Our starting design was a 125-residue nanobody, and the calculations could not settle how it sat on its target, a helix-turn-helix protein from Bacillota. Every structure and outcome here was computed, and none came from an assay.

The target: MYTKRELTPFGVAVKKALIDRRMTQQELARRIGTSRQYLDLILFGQRAGTQYVTRIIKALDLRIEDNEKTA

The starting design: QVQLVESGGGSVQAGGSLRLSCAASGRTSSLIQMAWFRQAPGKERENVAVILRIYGTTYYAESVKGRFTISRDNAKNTVYLQMNSLKPEDTAVYYCAAEDKNGVSSDPDDEFAYWGQGTQVTVSS

Here is the predicted structure of the unmutated complex.
Amino acid sequence: MYTKRELTPFGVAVKKALIDRRMTQQELARRIGTSRQYLDLILFGQRAGTQYVTRIIKALDLRIEDNEKTA
Amino acid sequence: QVQLVESGGGSVQAGGSLRLSCAASGRTSSLIQMAWFRQAPGKERENVAVILRIYGTTYYAESVKGRFTISRDNAKNTVYLQMNSLKPEDTAVYYCAAEDKNGVSSDPDDEFAYWGQGTQVTVSS
């Protein structure tokens, strides 16, 4: 079995948002206060990166799933 | 503003299964991630699993990958931890935690704004 790392669904969403905003992963990392390398680990699911999740969502204005709108 | 209540803990023999529940109440619409942590006697509290409320993204500690599954039921505002193939080293108090979109924590030991009181899981050989 050959194991290859894949972007998580969150990672895919982040990469798409970076393309849409013409922003680099390096720039996102700078905005949220981490390195590009550590951010890469988060996006591929190799680190949870819980302290950065909120910052990433805010920086890219990512949307919460529609089912999460109702309380 | 958010209250978390764990349940489903107990004693089980090695190889068994348990399902933990974490019911969230209060202003839950702002929560962006929920997690399970555990703390065994004499050890530091460790992250076990994380679920983001967006995109269904999950993360697992290496020691539990393939055995534990985190999931959520948005209609019930409840997160679950399905624990299969339990080992004595999984014995710990399990805590549910949550972070909202406006919260920021720089403390490595308290990355989440809201915590439950914990539920004991004991796995005997």
């Amino acid at each position: 079995m050959y194991t290859k790392r894949e972007l998580t669904p969150f990672g895919v969403a982040v990469k798409k948002a970076l393309i849409d905003r013409r922003m680099t992963q390096q720039e996102l990392a700078r905005r949220i206060g981490t390195s590009r390398q550590y951010l890469d680990l988060i996006l591929f699911g190799q680190r949870a990166g819980t302290q950065y999740v909120t910052r990433i969502i805010k920086a890219l204005d990512l949307r919460i799933e529609d089912n999460e709108k109702t309380a | 503003q958010v209250q978390l209540v764990e349940s489903g803990g107990g004693s089980v023999q090695a190889g068994g299964s348990l399902r933990l529940s974490c019911a969230a109440s209060g202003r839950t619409s702002s929560l962006i991630q929920m997690a399970w942590f555990r703390q065994a006697p004499g050890k530091e509290r460790e992250n076990v699993a994380v679920i983001l409320r967006i995109y269904g993204t999950t993360y697992y500690a290496e020691s539990v990958k393939g055995r534990f599954t985190i999931s959520r039921d948005n209609a019930k505002n409840t997160v679950y931890l399905q624990m299969n193939s339990l080992k004595p080293e999984d014995t710990a108090v399990y805590y549910c935690a949550a972070e909202d979109k406006n919260g920021v924590s720089s403390d490595p030991d308290d990355e989440f704004a809201y915590w439950g009181q914990g539920t004991q899981v004991t796995v005997s050989s």

Numbering runs sequentially along each chain, without an antibody scheme. Each mutant was compared with its parent, the best design up to that point.

## Mutant 1

My read on R53L was a probable loss in predicted affinity. This CDR2 edit traded a positive charge for a hydrocarbon, but with neither design reliably placed, no contacts explained the result. Arginine stayed.

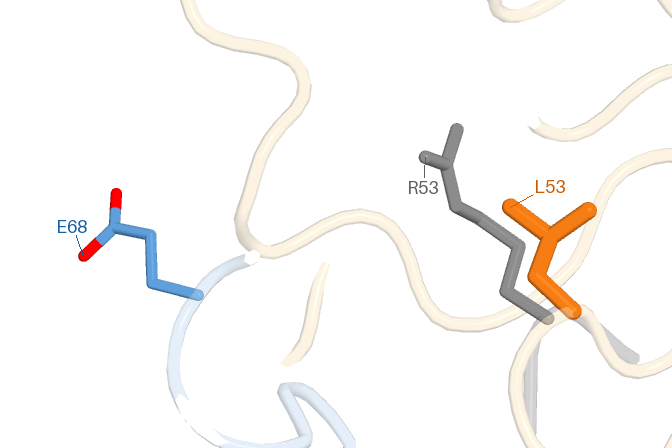
R53L near target Glu68, with the old side chain gray, the new one orange and the target blue. Only one of the repeated predictions is pictured each time, with dashes for its possible hydrogen bonds; the text goes by what most predictions agree on, which may be fewer bonds.

## Mutant 2

For V50S, the computed verdict was destabilizing for binding. Serine made this CDR2 position smaller and more polar. The pose remained uncertain, as did the cause, and valine stayed.

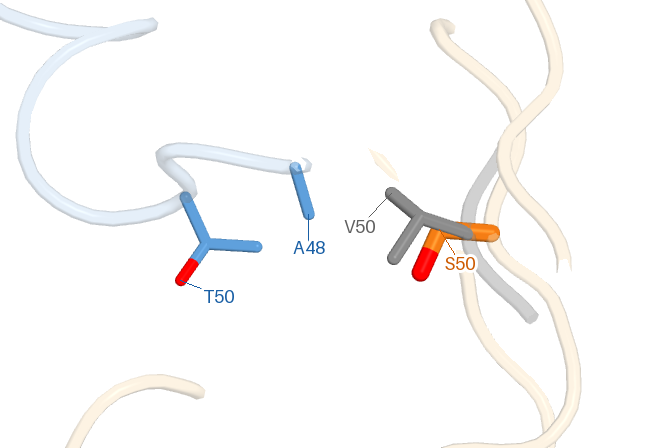
V50S with target Ala48 and Thr50.

## Mutant 3

With Y55I and T57S together, modelled binding moved downward. CDR2 gave up an aromatic ring and a methyl group, but there was still no trustworthy pose to interpret. Neither edit was kept.

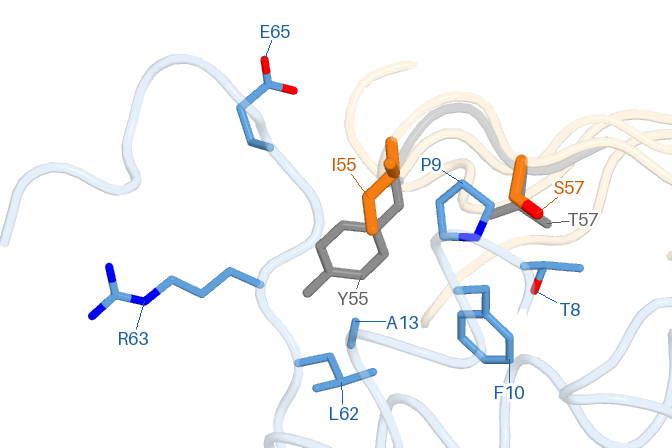
Y55I and T57S with target Thr8, Pro9, Phe10 and Ala13.

## Mutant 4

K101I was predicted to enhance affinity, and became the parent. A credible pose appeared, with the new CDR3 isoleucine against target Ile64 and its backbone hydrogen-bonded to target Lys58. A hydrophobic side chain probably suited that neighborhood better than another positive charge.

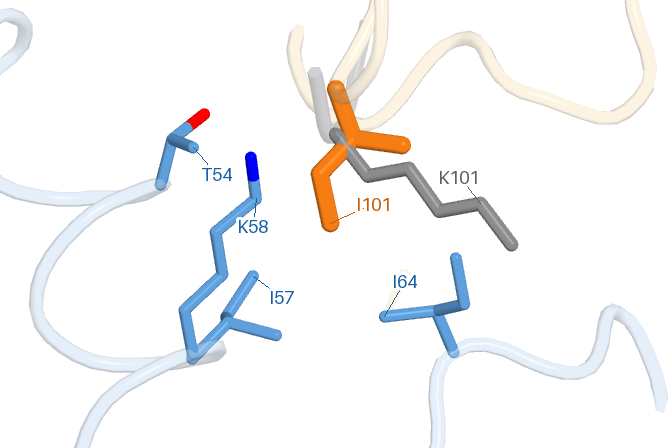
K101I with target Thr54, Ile57, Lys58 and Ile64.

## Mutant 5

I read L52I with E111D as a predicted gain, and both went forward. In CDR2, isoleucine lay against target Phe10 and Val53, as leucine had. In CDR3, the shorter acid kept its hydrogen bonds to target Thr50 and the Gln51 backbone.

The differences were nearby. Binder Ile54 left target Phe10 and Ile57 and gained Asp66, while binder Tyr55 bonded to the target's Arg63 backbone. The loop may have seated better, though neither edit could be credited alone.

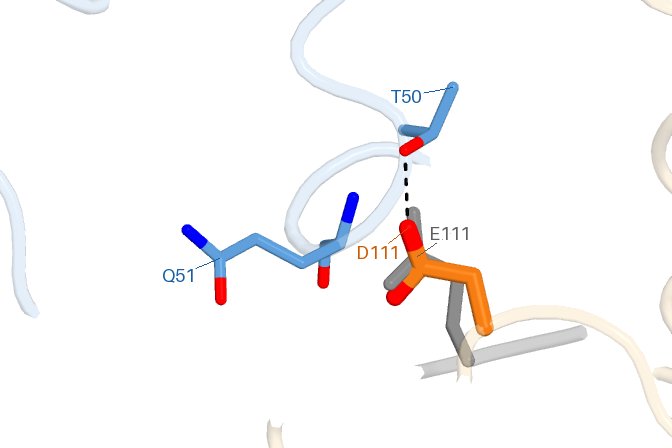
E111D with target Thr50 and Gln51.

## Mutant 6

G56D came out neutral for predicted binding. Neither residue at this CDR2 position touched the target consistently, so the added charge presumably had no partner. The parent stood.

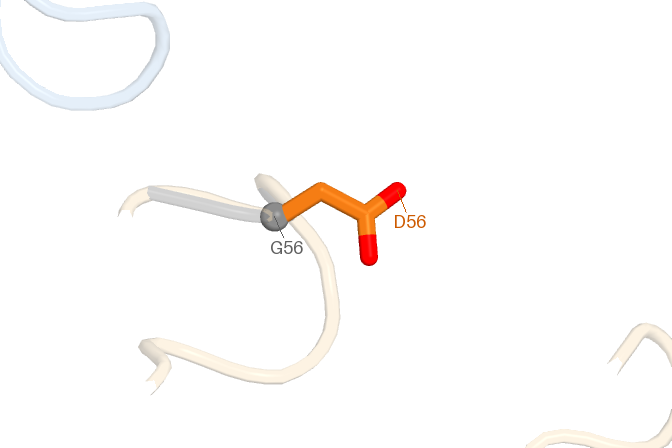
G56D, with no target residue close enough to draw.

## Mutant 7

After R53Y and Y55V, modelled binding fell sharply, and both were dropped. In the parent's CDR2, Arg53 had bonded to the target's Ile64 backbone, while Tyr55 covered target Pro9, Phe10 and Ala13 and bonded to the Arg63 backbone. The mutant could not be placed reliably, and either edit might have been responsible.

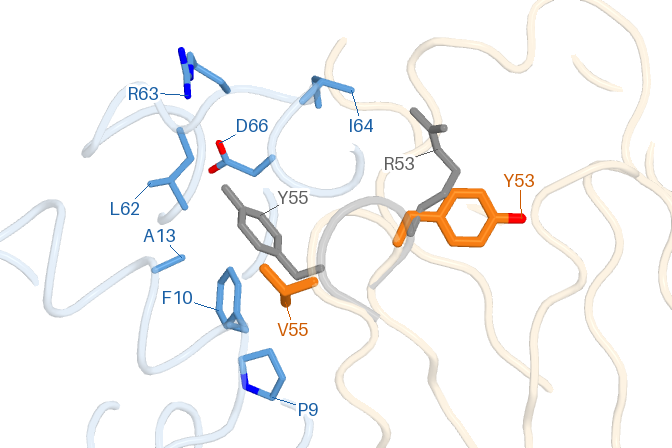
R53Y and Y55V with target Pro9, Phe10, Ala13, Arg63 and Ile64.

## Mutant 8

Y55G alone was predicted to reduce affinity greatly, and was discarded. Glycine only grazed target Pro9, without tyrosine's broad contact or hydrogen bond. The pose shifted, binder Arg53 lost its hydrogen bond, and binder Ile54 moved from target Ile64 and Glu65 to Phe10. The ring seemed to have anchored CDR2.

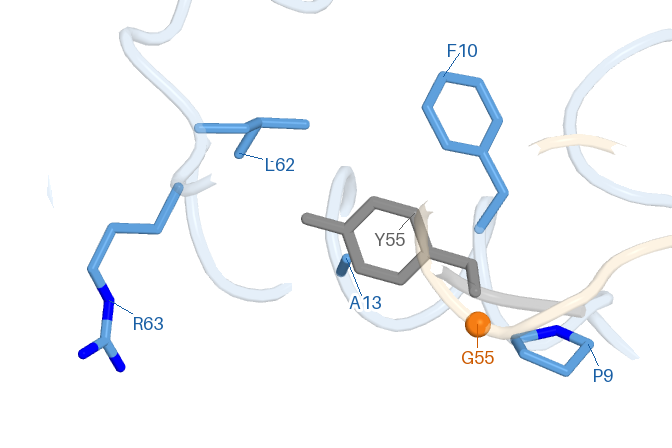
Y55G with target Pro9, Phe10, Ala13, Leu62 and Arg63.

## Mutant 9

My read on I32V was a gain in predicted affinity, making it the new parent. The smaller CDR1 side chain kept target Ile57 but released Ile64, and binder Ser29 reached target Glu65. Trimming a methyl group may have let the loop settle more comfortably.

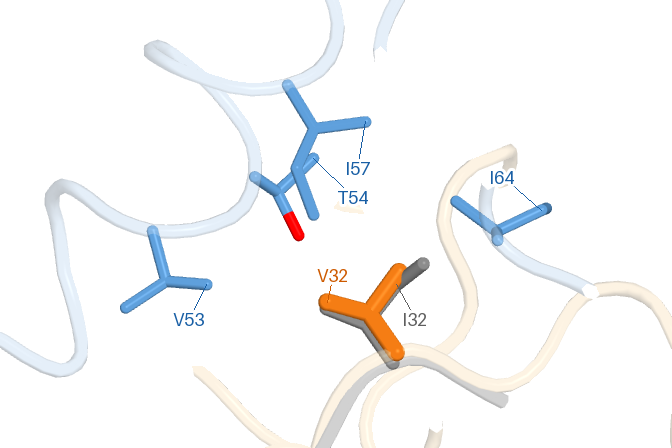
I32V with target Val53, Thr54, Ile57 and Ile64.

## Mutant 10

On this parent, the computed verdict on Y55G was strongly destabilizing, so tyrosine stayed. Glycine merely brushed target Pro9, Phe10 and Glu65. Binder Ser29 and Ile54 both let go of target Glu65, and Ile54's new contacts with target Phe10 and Ile57 apparently could not replace the ring.

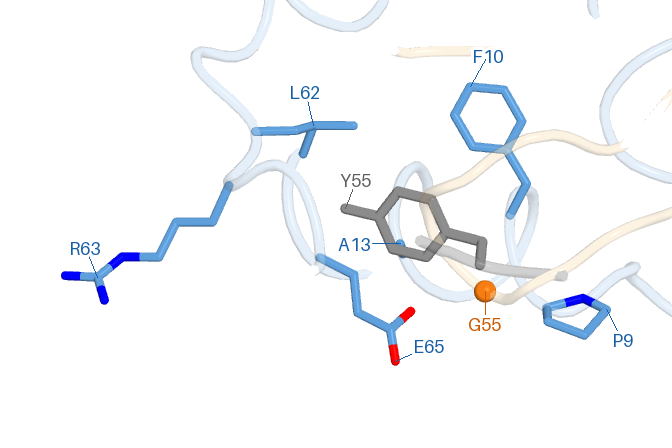
Y55G with target Pro9, Phe10, Ala13, Arg63 and Glu65.

## Mutant 11

With Q33M and Y55G, modelled binding dropped steeply, and neither was kept. In CDR1, methionine preserved glutamine's contact with target Thr50 and Val53, but not its hydrogen bond to the Thr50 backbone. Glycine again gave up tyrosine's contacts, and binder Glu99 lost its bond to target Thr54. Since Y55G alone had caused a large loss, methionine's effect remained unclear.

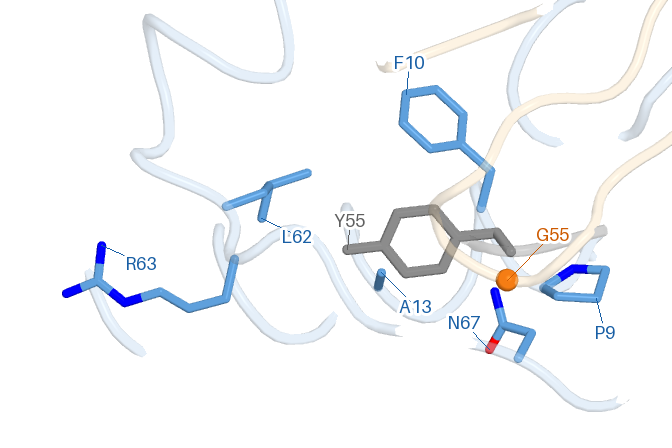
Y55G with target Pro9, Phe10, Ala13 and Arg63.

## Mutant 12

I101N was predicted to be strongly affinity-reducing, and was rejected. Isoleucine had rested against target Lys58 and Ile64, with a backbone bond to Lys58. With asparagine, as with the original lysine, the pose was uncertain, suggesting that this CDR3 site needed a nonpolar side chain.

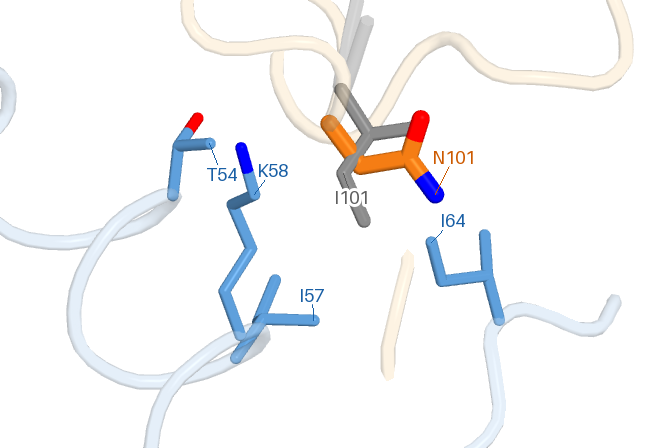
I101N with target Thr54, Ile57, Lys58 and Ile64.

## Mutant 13

I read I52V as a large predicted loss, so isoleucine stayed. Valine scarcely reached target Phe10 and Val53, which both leucine and isoleucine had contacted well. It was probably too short to fill this hydrophobic spot.

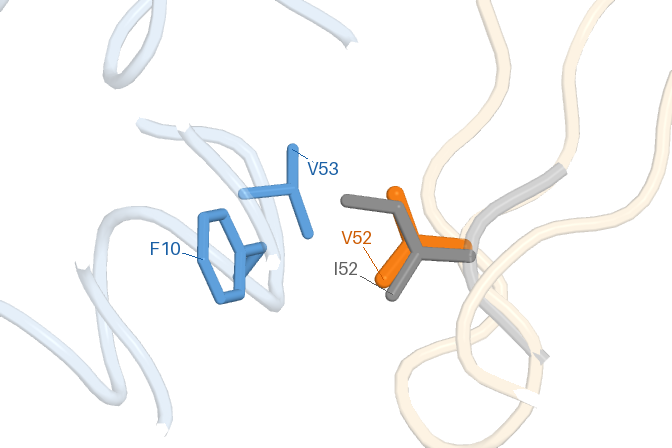
I52V with target Phe10 and Val53.

## Mutant 14

For Y59L, the computed verdict was severely destabilizing, and the parent stood. This CDR2 tyrosine had lain against target loop residues Arg47 and Ala48, and with leucine no dependable pose emerged. A flat ring may have suited that surface better than a branched chain.

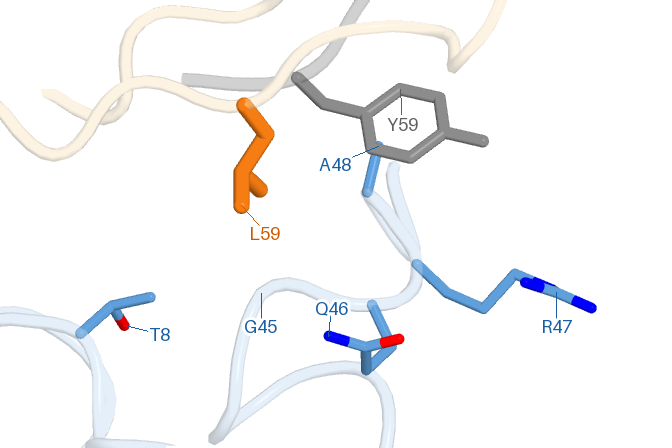
Y59L with target Gln46, Arg47 and Ala48.

## Mutant 15

With L31R and E99D, modelled binding moved upward, and both were carried forward. In CDR1, leucine had only skimmed target Ile64, and arginine made no lasting contact. In CDR3, aspartate gave up glutamate's hydrogen bond to target Thr54, while binder Val32 and Ile101 closed onto that threonine. The shorter acid may have made room for them, but the edits were never separated.

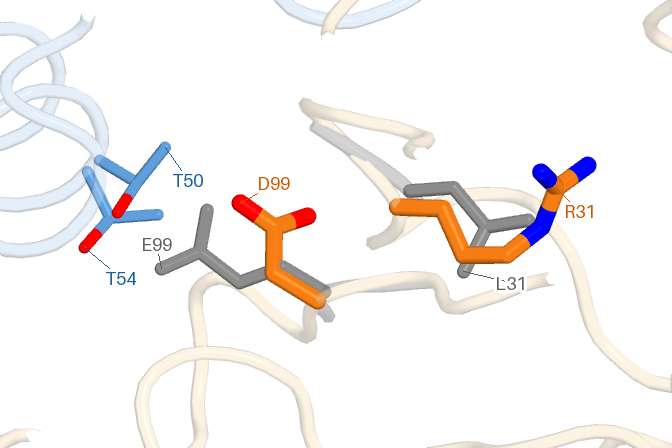
L31R and E99D with target Thr50 and Thr54.

## Mutant 16

Y55G on the updated parent was predicted to weaken affinity greatly, and was set aside. Glycine hardly touched target Pro9 and Glu65, and the pose shifted. Binder Val32 left target Thr54 and binder Arg53 lost its hydrogen bond, again suggesting that tyrosine held its neighbors in place.

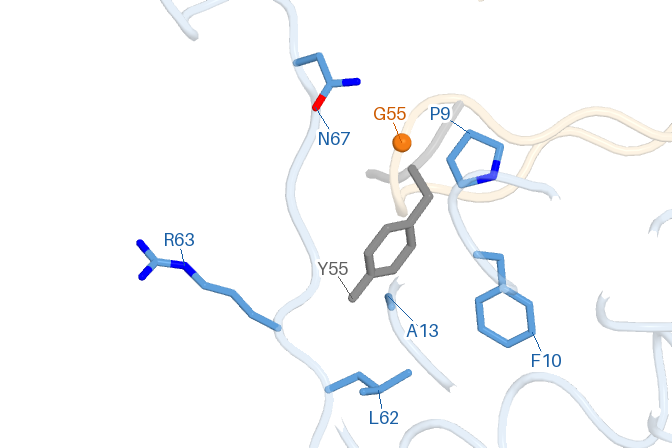
Y55G with target Pro9, Phe10, Ala13, Leu62 and Arg63.

## Mutant 17

My read on I54Y with Y55H was a large loss in predicted affinity, and neither went forward. Binder Ile54 had lain along target Ile64, Glu65 and Asp66, while binder Tyr55 covered its usual patch. The mutant had no convincing placement. Extra bulk at 54, a smaller and more polar ring at 55, or both could have been the cause.

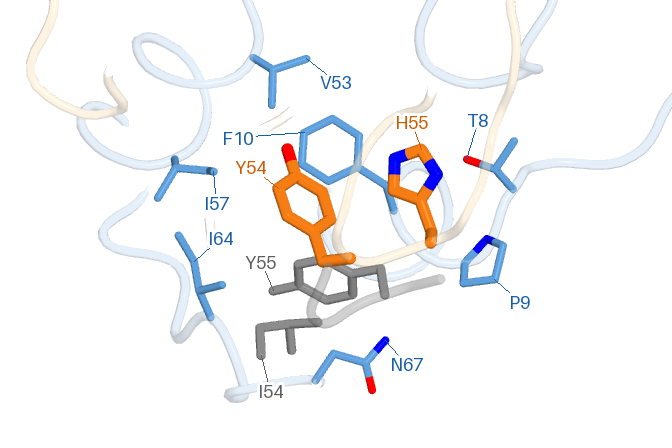
I54Y and Y55H with target Pro9, Phe10, Val53, Ile57 and Ile64.

## Mutant 18

D107S was neutral for computed binding, and was not kept. Neither side chain at this CDR3 position engaged the target steadily. Binder Arg53 lost its bond to the target's Ile64 backbone, apparently at little cost.

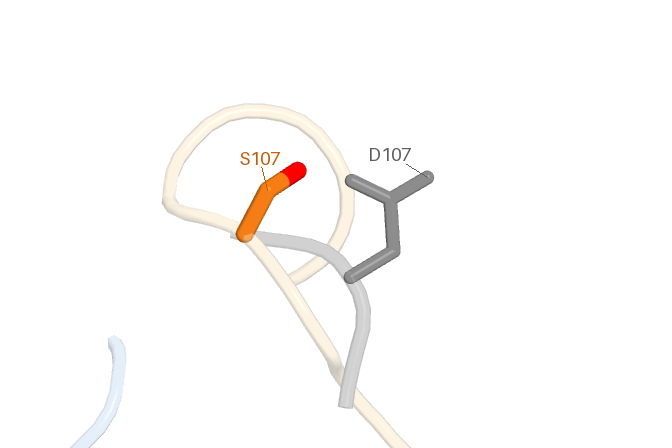
D107S, with the old binder laid onto the new pose and no target residue close enough to draw.

## What the target wanted

The best design was mutant 15, carrying L31R, I32V, L52I, E99D, K101I and E111D. Its predicted binding was far better than the start's, although confidence in the interface was only moderate.

Its sequence: QVQLVESGGGSVQAGGSLRLSCAASGRTSSRVQMAWFRQAPGKERENVAVIIRIYGTTYYAESVKGRFTISRDNAKNTVYLQMNSLKPEDTAVYYCAADDINGVSSDPDDDFAYWGQGTQVTVSS

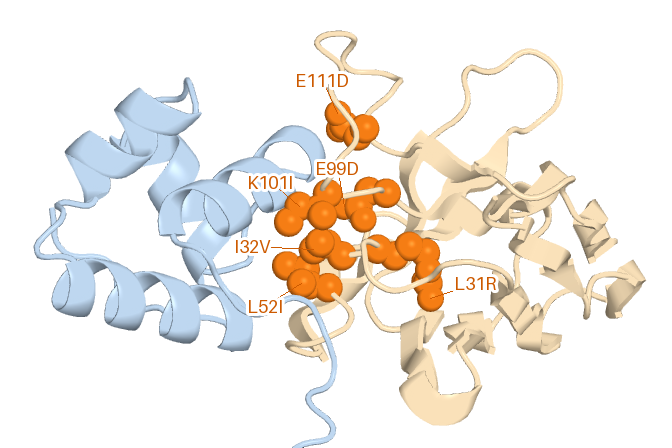
The final complex, with the target pale blue, the binder pale orange and side chains that differ from the start as orange spheres.

The predictions favored hydrophobic side chains of the proper size: binder Ile101 against target Thr54, Ile57, Lys58 and Ile64, binder Ile52 against target Phe10 and Val53, and the smaller binder Val32 against target Thr54 and Ile57. They also favored tyrosines, at binder position 55 over target Pro9, Phe10 and Ala13, and at 59 over target Arg47 and Ala48.

Around these, binder Ile54 lined the target's Ile64 to Asp66 loop, and binder Gln33, Arg53, Thr57, Asn74 and Asp111 supplied hydrogen bonds, many to the target's backbone, though their individual worth was not established. Binder positions 56 and 107 tolerated the changes tried.

The predictions argued against a charged or polar residue at binder position 101, shortening 52 to valine, losing the ring at 55 or 59, and, for less clear reasons, serine at 50 or leucine at 53.